The target is a cold-shock protein from Alphaproteobacteria.

Target sequence: MYGKITKFRPDLGYGVISAENGRKYRFAKGQILNSADPLIGEGVDFELVASRPAQIIMMAGSPWTAFGGAR

Starting nanobody, numbered sequentially along its chain: EVQLVESGGGVVQPGGSLRLSCAASGFTLRHYQMYWYRQAAGIERELIASIDHRGSTKYVDSVKGRFTISRDNSENTMYLQMNSLRAEDTGLYYCARLKEVTPDLDLRNFYWGQGTLVTVSS

A model of the two together, with the target as the first chain:
């Protein structure tokens, strides 16, 4: 499931994902598998386990932008 | 302790094929977007292909249809299959991972391998 980070509190280590299904999910920085600092506005891919985000991957630099694609 | 080791480069004739490997250590390959860059003499490194954590691939137009990224997550290794090679494909080939996951692709923000040389000569 894709989403975007719309809020993040670096001091508290948690934030909010606004997902493609129109819902918002709270996440902890420690749930990010690729050891990235969360950036507001950046895309994420994640799973839902018991209605909570898990296996969170930060999607750095759109491949479309890097290859000149529009989206 | 992030390390990337490219191999499989060599000398081939135009129209030939090579398969490059990128052995990764110190991190779980499938958790990161991975990149192939190449560098011809006297030119800046150029991005040629990427593979994301789901296995979705992207290519620049000059290699599209000729090159294929793949990976083997059990071996923690990425591959670049290069077919229909041309003289302009000659250069050093690097696999790369971002140090920090950011929206820009600043070359200083990558871990690099040592590169593997591909020479396409008639």
């Amino acid at each position: 499931m894709y989403g975007k980070i719309t809020k993040f509190r670096p001091d508290l280590g948690y934030g909010v994902i606004s997902a493609e299904n129109g819902r918002k999910y709270r996440f902890a920085k420690g749930q990010i598998l690729n050891s990235a600092d969360p950036l507001i506005g950046e895309g994420v891919d994640f799973e839902l386990v018991a209605s909570r985000p898990a296996q969170i991957i930060m999607m750095a630099g759109s491949p479309w932008t890097a290859f000149g694609g529009a989206r | 302790e992030v390390q990337l080791v490219e191999s499989g480069g060599g000398v081939v004739q135009p129209g030939g094929s090579l398969r490059l490997s990128c052995a990764a250590s110190g991190f779980t390959l499938r958790h990161y977007q991975m990149y192939w860059y190449r560098q011809a003499a006297g030119i800046e490194r150029e991005l040629i292909a990427s593979i994301d954590h789901r296995g979705s691939t992207k290519y620049v137009d000059s290699v599209k249809g000729r090159f294929t990224i793949s990976r083997d997550n059990s071996e923690n290794t990425m591959y670049l299959q290069m077919n229909s090679l041309r003289a302009e494909d000659t250069g050093l080939y690097y696999c790369a991972r971002l140090k920090e996951v950011t929206p820009d692709l600043d070359l200083r923000n990558f871990y690099w391998g040592q590169g593997t040389l591909v020479t396409v000569s008639s």

Every structure and binding effect here is computed rather than measured.

Our first candidate carries P103N in the binder's CDR3, where the proline rests against the target's E42. Set against the starting design, the P103N variant is predicted to be a much stronger binder. The asparagine hydrogen-bonds to the target's E42 and G61 backbone and touches its A60 and T65, while binder Y35 gains a hydrogen bond to that same backbone. Proline cannot donate a hydrogen bond, so a polar residue probably makes better use of this spot. This becomes the baseline, the best design so far, on which we build.

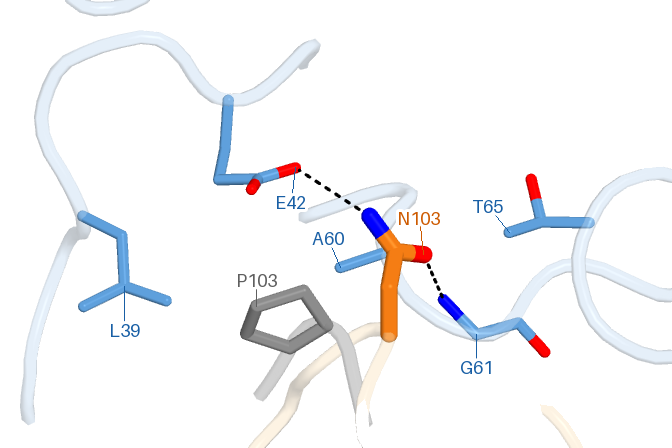
P103N beside target E42, A60, G61 and T65, with the old side chain gray, the new one orange and target residues blue. Only one of the repeated predictions is pictured each time, with dashes for its possible hydrogen bonds; only those that persist from model to model count as bonds in the text.

Next come I51M, H53W, R54Y and K58R, all in CDR2. Binder H53 hydrogen-bonds to target D45, and R54 forms a salt bridge with it; I51 grazes the target's P63, and K58 lies along its P63, W64 and F67. What these mutations do to predicted binding is weaken it greatly. No reliable bound structure emerges. Removing both polar partners of D45 is a plausible cause, though we cannot separate the mutations.

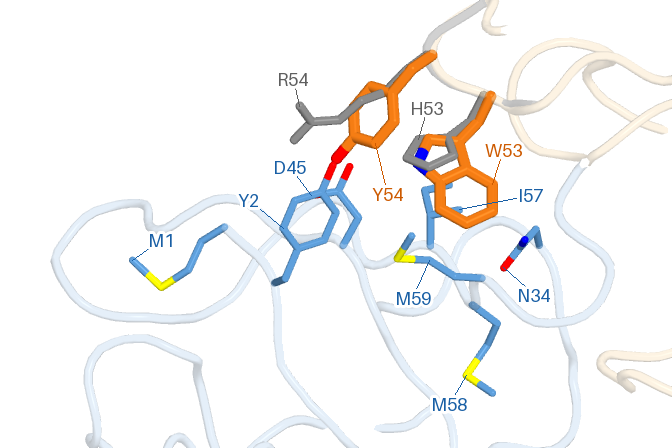
H53W and R54Y laid onto the baseline's pose, near target Y2, D45, I57 and M59.

Staying in CDR2, take S50Y with Y59K. The serine touches target P63, and the outgoing tyrosine only brushes target F67. The computed verdict on binding: improved. Binder Y50 spreads over the target's G61, S62, P63 and W64, while K59 hardly reaches that tryptophan. The ring's wider coverage may explain the gain, but the mutations arrive together, and both enter the baseline.

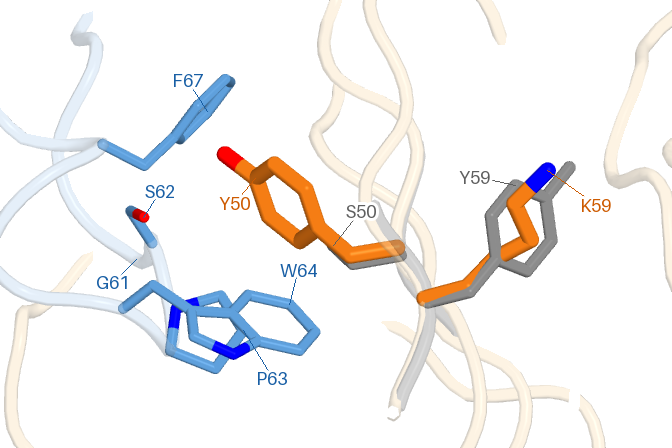
S50Y and Y59K with target G61 through W64 and F67.

Now we pair V101E with L105S in CDR3. The valine sits against the target's N34, S35, M58 and A60, and the leucine against its G61 and P63. Judged against the baseline, this variant's modelled hold is far looser. It cannot be placed with confidence, so we can only suspect that a charge and a small hydroxyl are poor substitutes for nonpolar contact here.

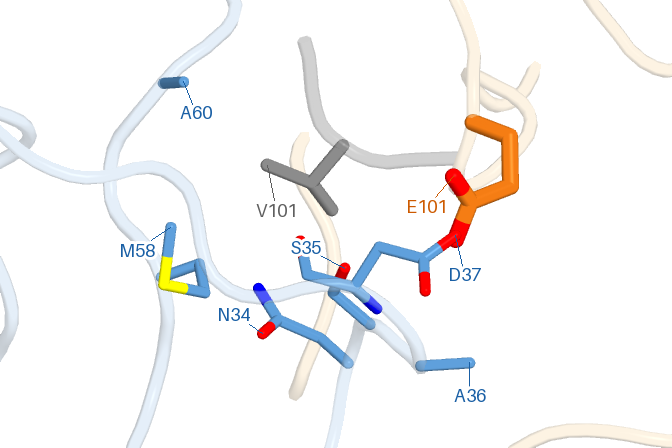
V101E superimposed on the baseline's pose, among target N34, S35, M58 and A60.

In CDR1, binder Q33 hydrogen-bonds to the backbone of target M58. We modify the binder through Q33F, and its predicted affinity falls. The ring meets the target's M59 through S62, but the hydrogen bond is gone, and binder L47 and Y50 lose touch with target W64. Binder F33 and Y50 reach for overlapping surface, so in this background they may crowd each other.

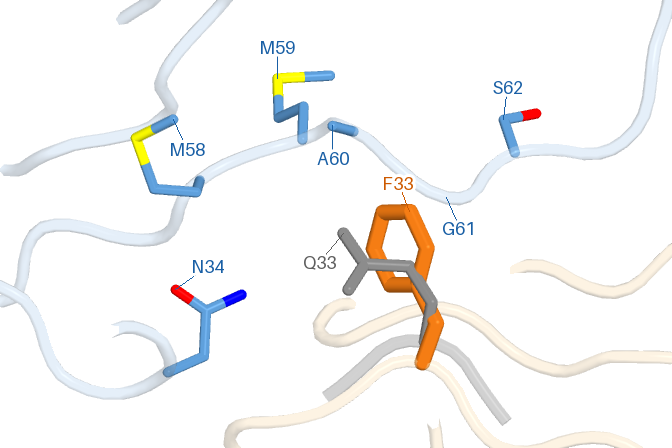
Q33F alongside target M58 through S62.

K58W replaces a CDR2 lysine that now leans on target W64. Set against the baseline, the variant is predicted to be an equivalent binder. The new tryptophan touches target P63 as well as W64, but binder L47 loses its own contact with W64. Perhaps gain and loss cancel; the lysine stays.

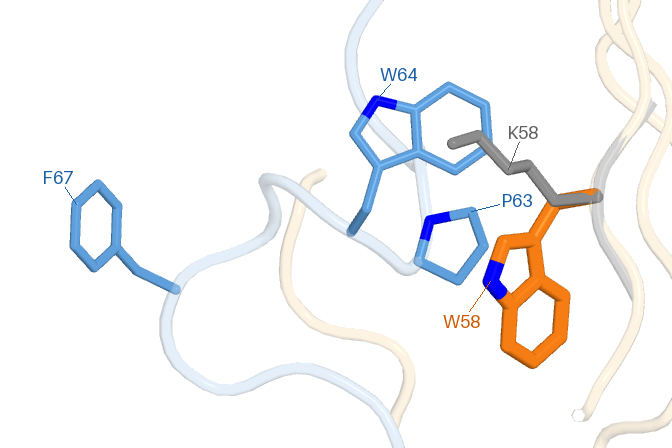
K58W near target P63, W64 and F67.

Our next candidate combines Q33F, Y50S, S56K and T102S. Going in, binder Q33 bonds to the target's M58 backbone, Y50 covers target G61 through W64, S56 has no stable partner, and T102 pairs backbone to backbone with target G61. What the combination does to computed binding is strengthen it, and all four mutations join the baseline.

The pose shifts. Binder F33 lies across the target's I57 and M59 through P63, S50 touches target P63, K56 reaches target W64, and S102 keeps the backbone bond. Elsewhere, binder L47 gains target F67, while binder H31 lets go of target N34 and I57. Why should Q33F fare differently here? A small residue at binder position 50 may leave the ring room to settle, although no variant isolates that pairing.

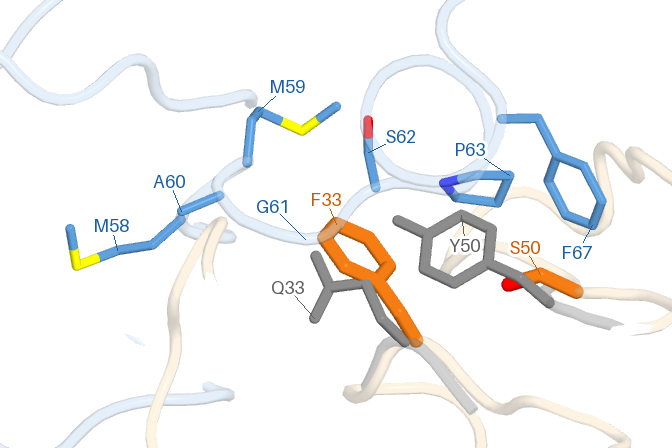
Q33F and Y50S against target M58 through P63.

Consider S50W, D52Y, R54K and N103Y together. Binder S50 and D52 touch target P63, R54 pairs with target D45, and N103 bonds to the target's G61 backbone. The predicted verdict on binding: much worse. There is no trustworthy pose to inspect, but three new aromatic side chains may be more than this interface can accommodate.

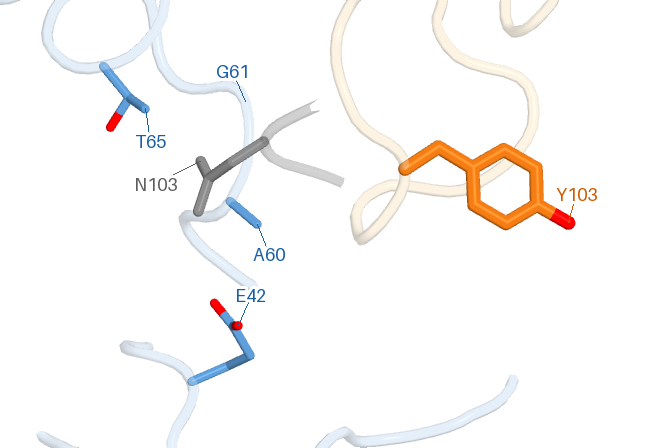
N103Y laid onto the baseline's pose, beside target E42, A60, G61 and T65.

K58R and N103R bring in two arginines. The lysine contacts the target's P63, W64 and F67, and the asparagine its A60, T65 and G61 backbone. Judged against the baseline, the predicted hold is neither firmer nor looser. Binder R58 keeps the lysine's partners, while R103 gives up the backbone bond and makes a salt bridge with target E42. One polar interaction seems to stand in for another, and the baseline is unchanged.

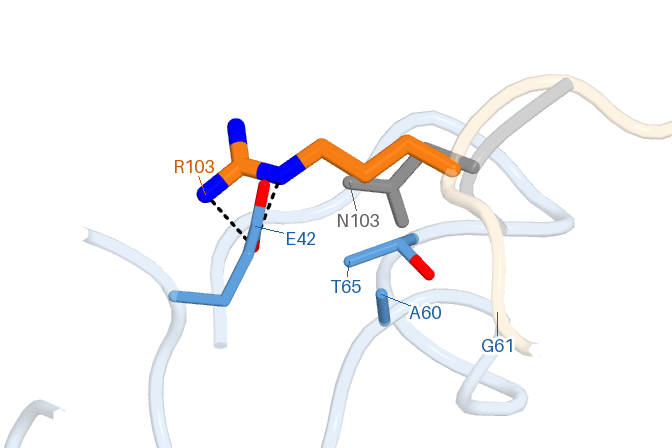
N103R with target E42, A60, G61 and T65.

Binder L98, in CDR3, only skims target G61. With L98N as the modification, computed affinity falls. The asparagine is just as marginal a contact, so the interface does not explain this result.

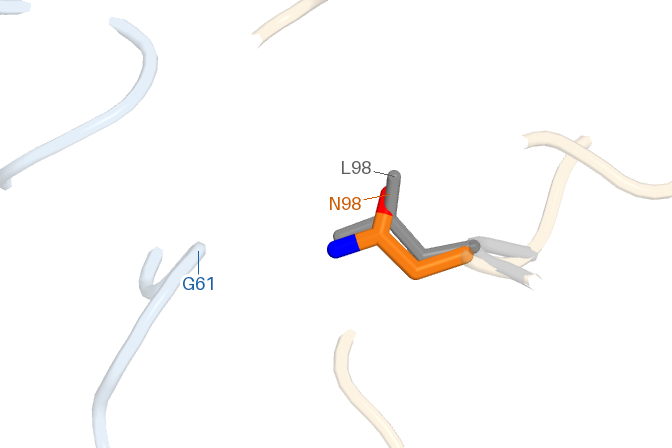
L98N near target G61.

Further along CDR3, L105V shortens a side chain that now rests on target A66. Set against the baseline, the L105V variant is a weaker binder in the prediction. Valine scarcely gets to that alanine, which suggests that reach matters here.

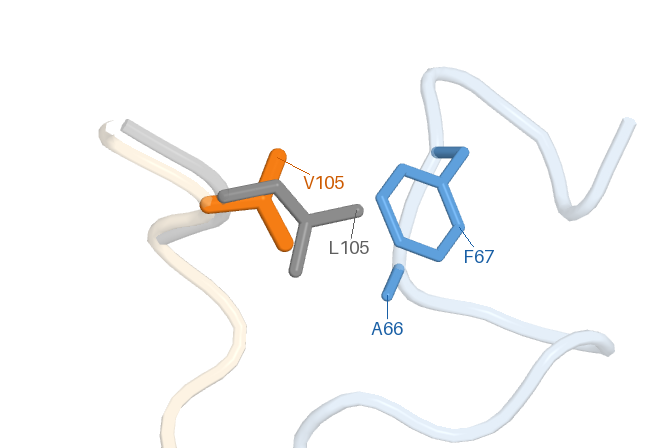
L105V beside target A66 and F67.

Y32H changes the CDR1 ring lying against target N34. What it does to predicted binding is leave it about as is. Histidine keeps the contact, so either flat ring appears to serve, and the baseline retains tyrosine.

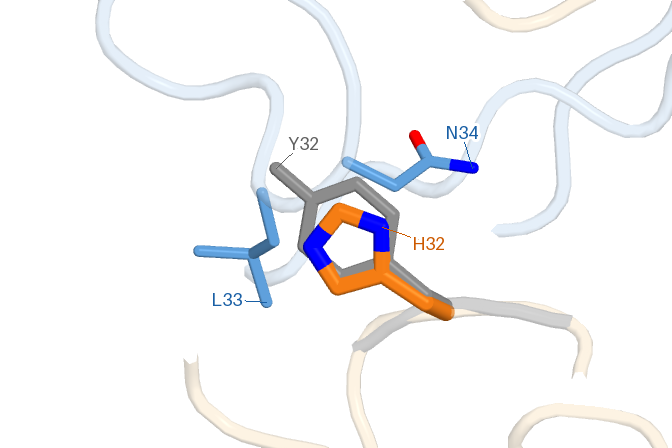
Y32H next to target L33 and N34.

With L105M we return to the binder leucine on target A66. The computed verdict on binding: steady. Methionine preserves the contact that valine nearly loses, consistent with a need for a sufficiently long nonpolar side chain. Leucine remains in place.

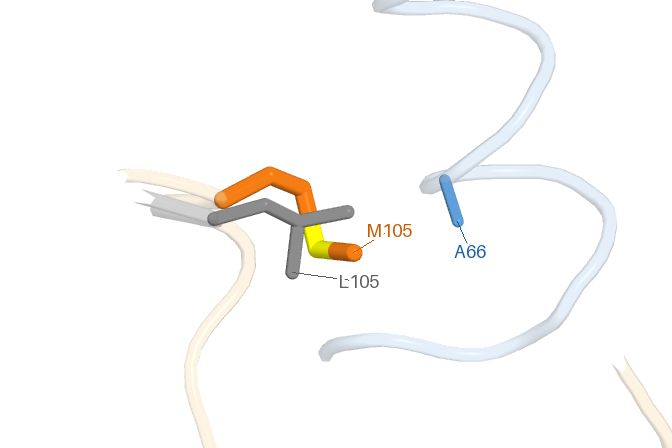
L105M with target A66.

Now take Y32L with S102N. The tyrosine touches target N34, and the serine shares a backbone hydrogen bond with target G61. Judged against the baseline, this variant's expected hold is much looser. Binder L32 barely reaches target N34, and N102 contacts target L39 in place of the backbone bond. Either loss could matter, and a new contact between binder H31 and target I57 apparently does not compensate.

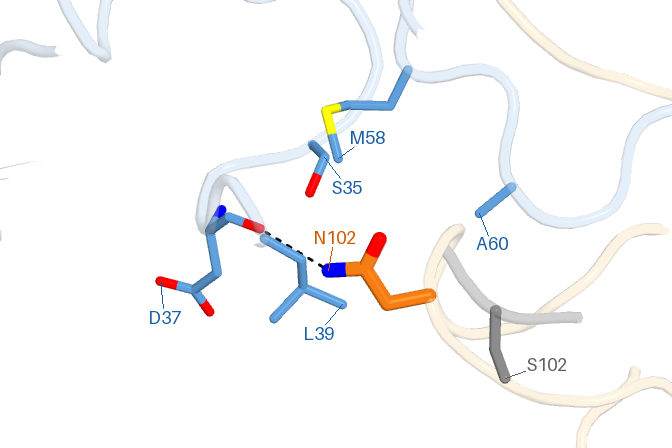
S102N among target S35, D37, L39, M58 and A60.

In CDR1, binder H31 touches target L33, and F33 spans the target's I57 and M59 through P63. We alter the binder through H31Y and F33V, and its predicted affinity falls sharply. The tyrosine adds contact with target I57 and a backbone hydrogen bond to target N34, but the valine reaches only the target's G61 through P63. The shrunken footprint at position 33 may outweigh those additions.

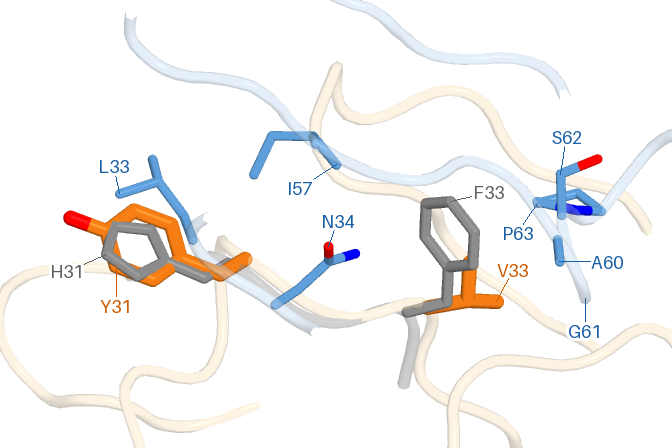
H31Y and F33V with target L33, N34, I57 and G61 through P63.

H53R and S102E come as a pair. The histidine hydrogen-bonds to the target's D45 and nestles against its I57 and M59, while the serine's backbone bonds to target G61. Set against the baseline, this is predicted to be a far weaker binder. No dependable pose is found. Arginine could in principle pair with aspartate, so the trouble may lie in fitting longer, charged side chains at either site.

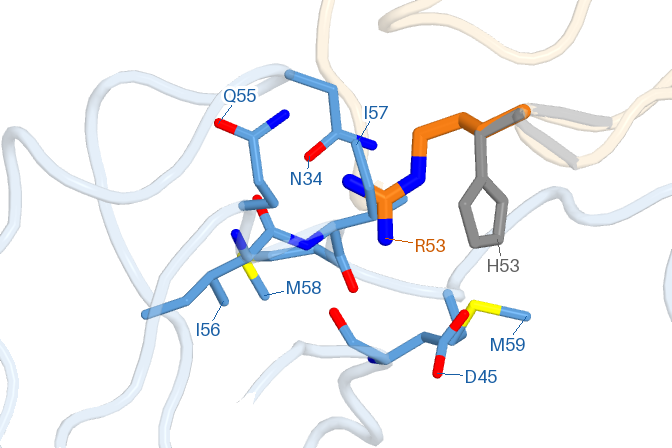
H53R superimposed on the baseline's pose, near target D45, I57 and M59.

Here is F33V alone, replacing the ring that covers target I57 and M59 through P63. What it does to modelled binding is weaken it severely. Valine makes only glancing contact with target S62; binder S50 also loses target P63, and binder H53 loses target M59. This time the loss belongs to position 33, whose ring probably both covers the target and helps seat its neighbours.

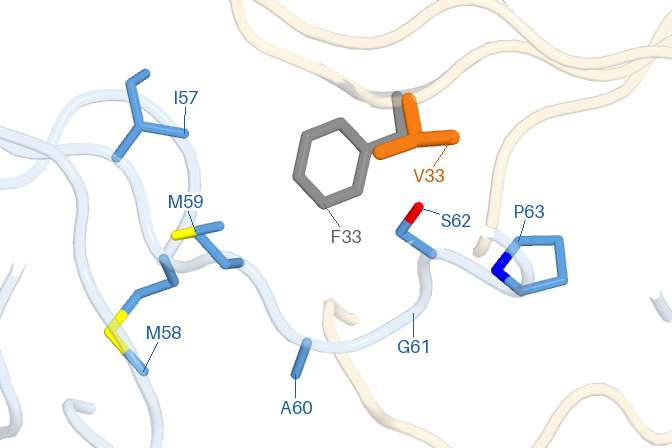
F33V facing target I57 through P63.

Y32N and N103L replace the ring on target N34 and the amide beside the target's A60, G61 and T65. The predicted verdict on binding: worsened. Binder N32 hardly meets target N34, and L103 touches the target's E42, A60 and T65 without the hydrogen bond to G61. Losing the ring, the polar group or both could be responsible.

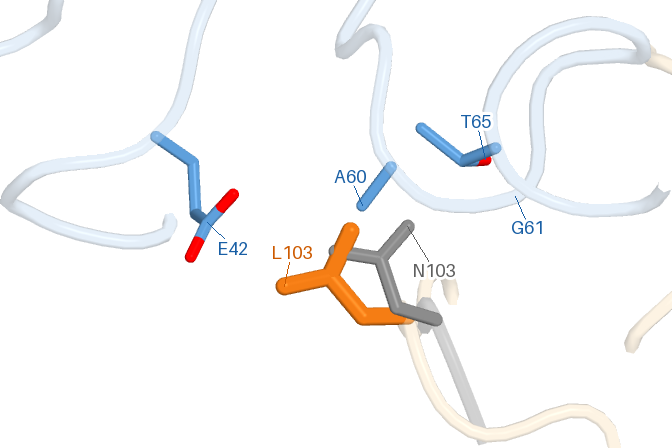
N103L beside target E42, A60, G61 and T65.

F33S with N103Q changes two binder residues that converge on the target's A60 and G61. Judged against the baseline, the computed hold is far looser. Neither new residue keeps a stable contact, the binder shifts, and its Y35 loses the hydrogen bond to target G61. Serine is probably too small to replace the ring, while glutamine's separate effect is unknown.

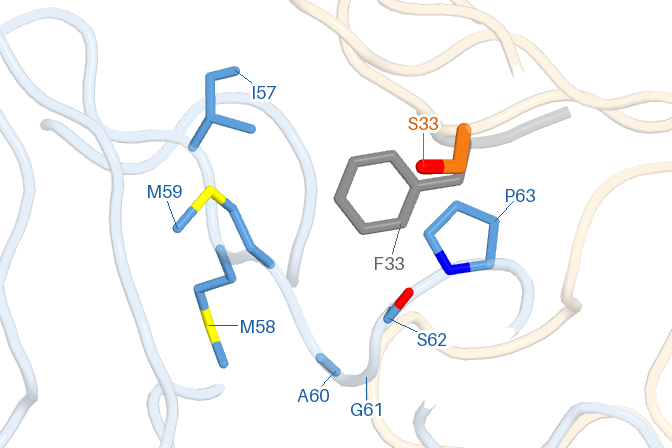
F33S with target I57 through P63.

The best design overall is therefore the candidate that combines Q33F, Y50S, S56K and T102S. It differs from the start by Q33F, S56K, Y59K, T102S and P103N, with position 50 back at serine. Its interface is modelled with confidence, and its predicted binding is far better than the starting design's.

Its sequence: EVQLVESGGGVVQPGGSLRLSCAASGFTLRHYFMYWYRQAAGIERELIASIDHRGKTKKVDSVKGRFTISRDNSENTMYLQMNSLRAEDTGLYYCARLKEVSNDLDLRNFYWGQGTLVTVSS

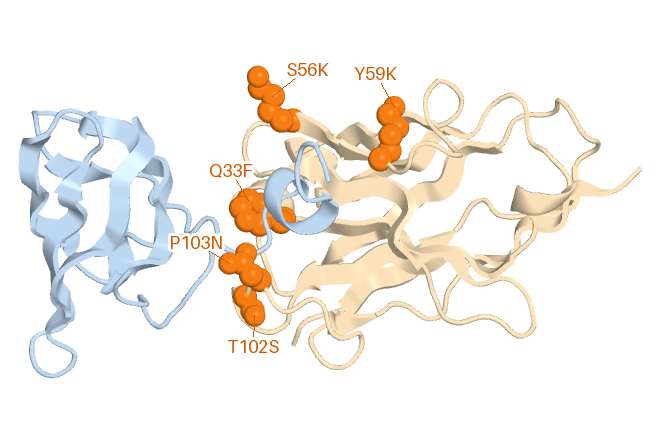
The whole final complex, with the target pale blue, the binder pale orange and the side chains that differ from the start as orange spheres.

So what does this target want? The predictions favor a binder that covers its stretch from I57 to F67. At the centre they favor phenylalanine at binder position 33, apparently with a small neighbour at 50. They favor hydrogen bonds to the target's G61 backbone, supplied by binder Y35, the backbone of a small residue at 102 and asparagine at 103, although arginine at 103, reaching target E42, does about as well alongside K58R.

Around that centre, the favored binders keep a ring at 32, leucine at 98, valine at 101, leucine or methionine at 105, and H53 and R54 facing target D45. The case for binder positions 32, 53, 54, 101 and 102 rests largely on combined mutations, so it is less certain. Binder position 58, near target P63 and W64, tolerates lysine, arginine or tryptophan in the backgrounds tried. The predictions argue against shrinking the binder's residue 33 or 105, making its nonpolar CDR3 residues polar, and replacing several of its polar contacts with bulky rings at once.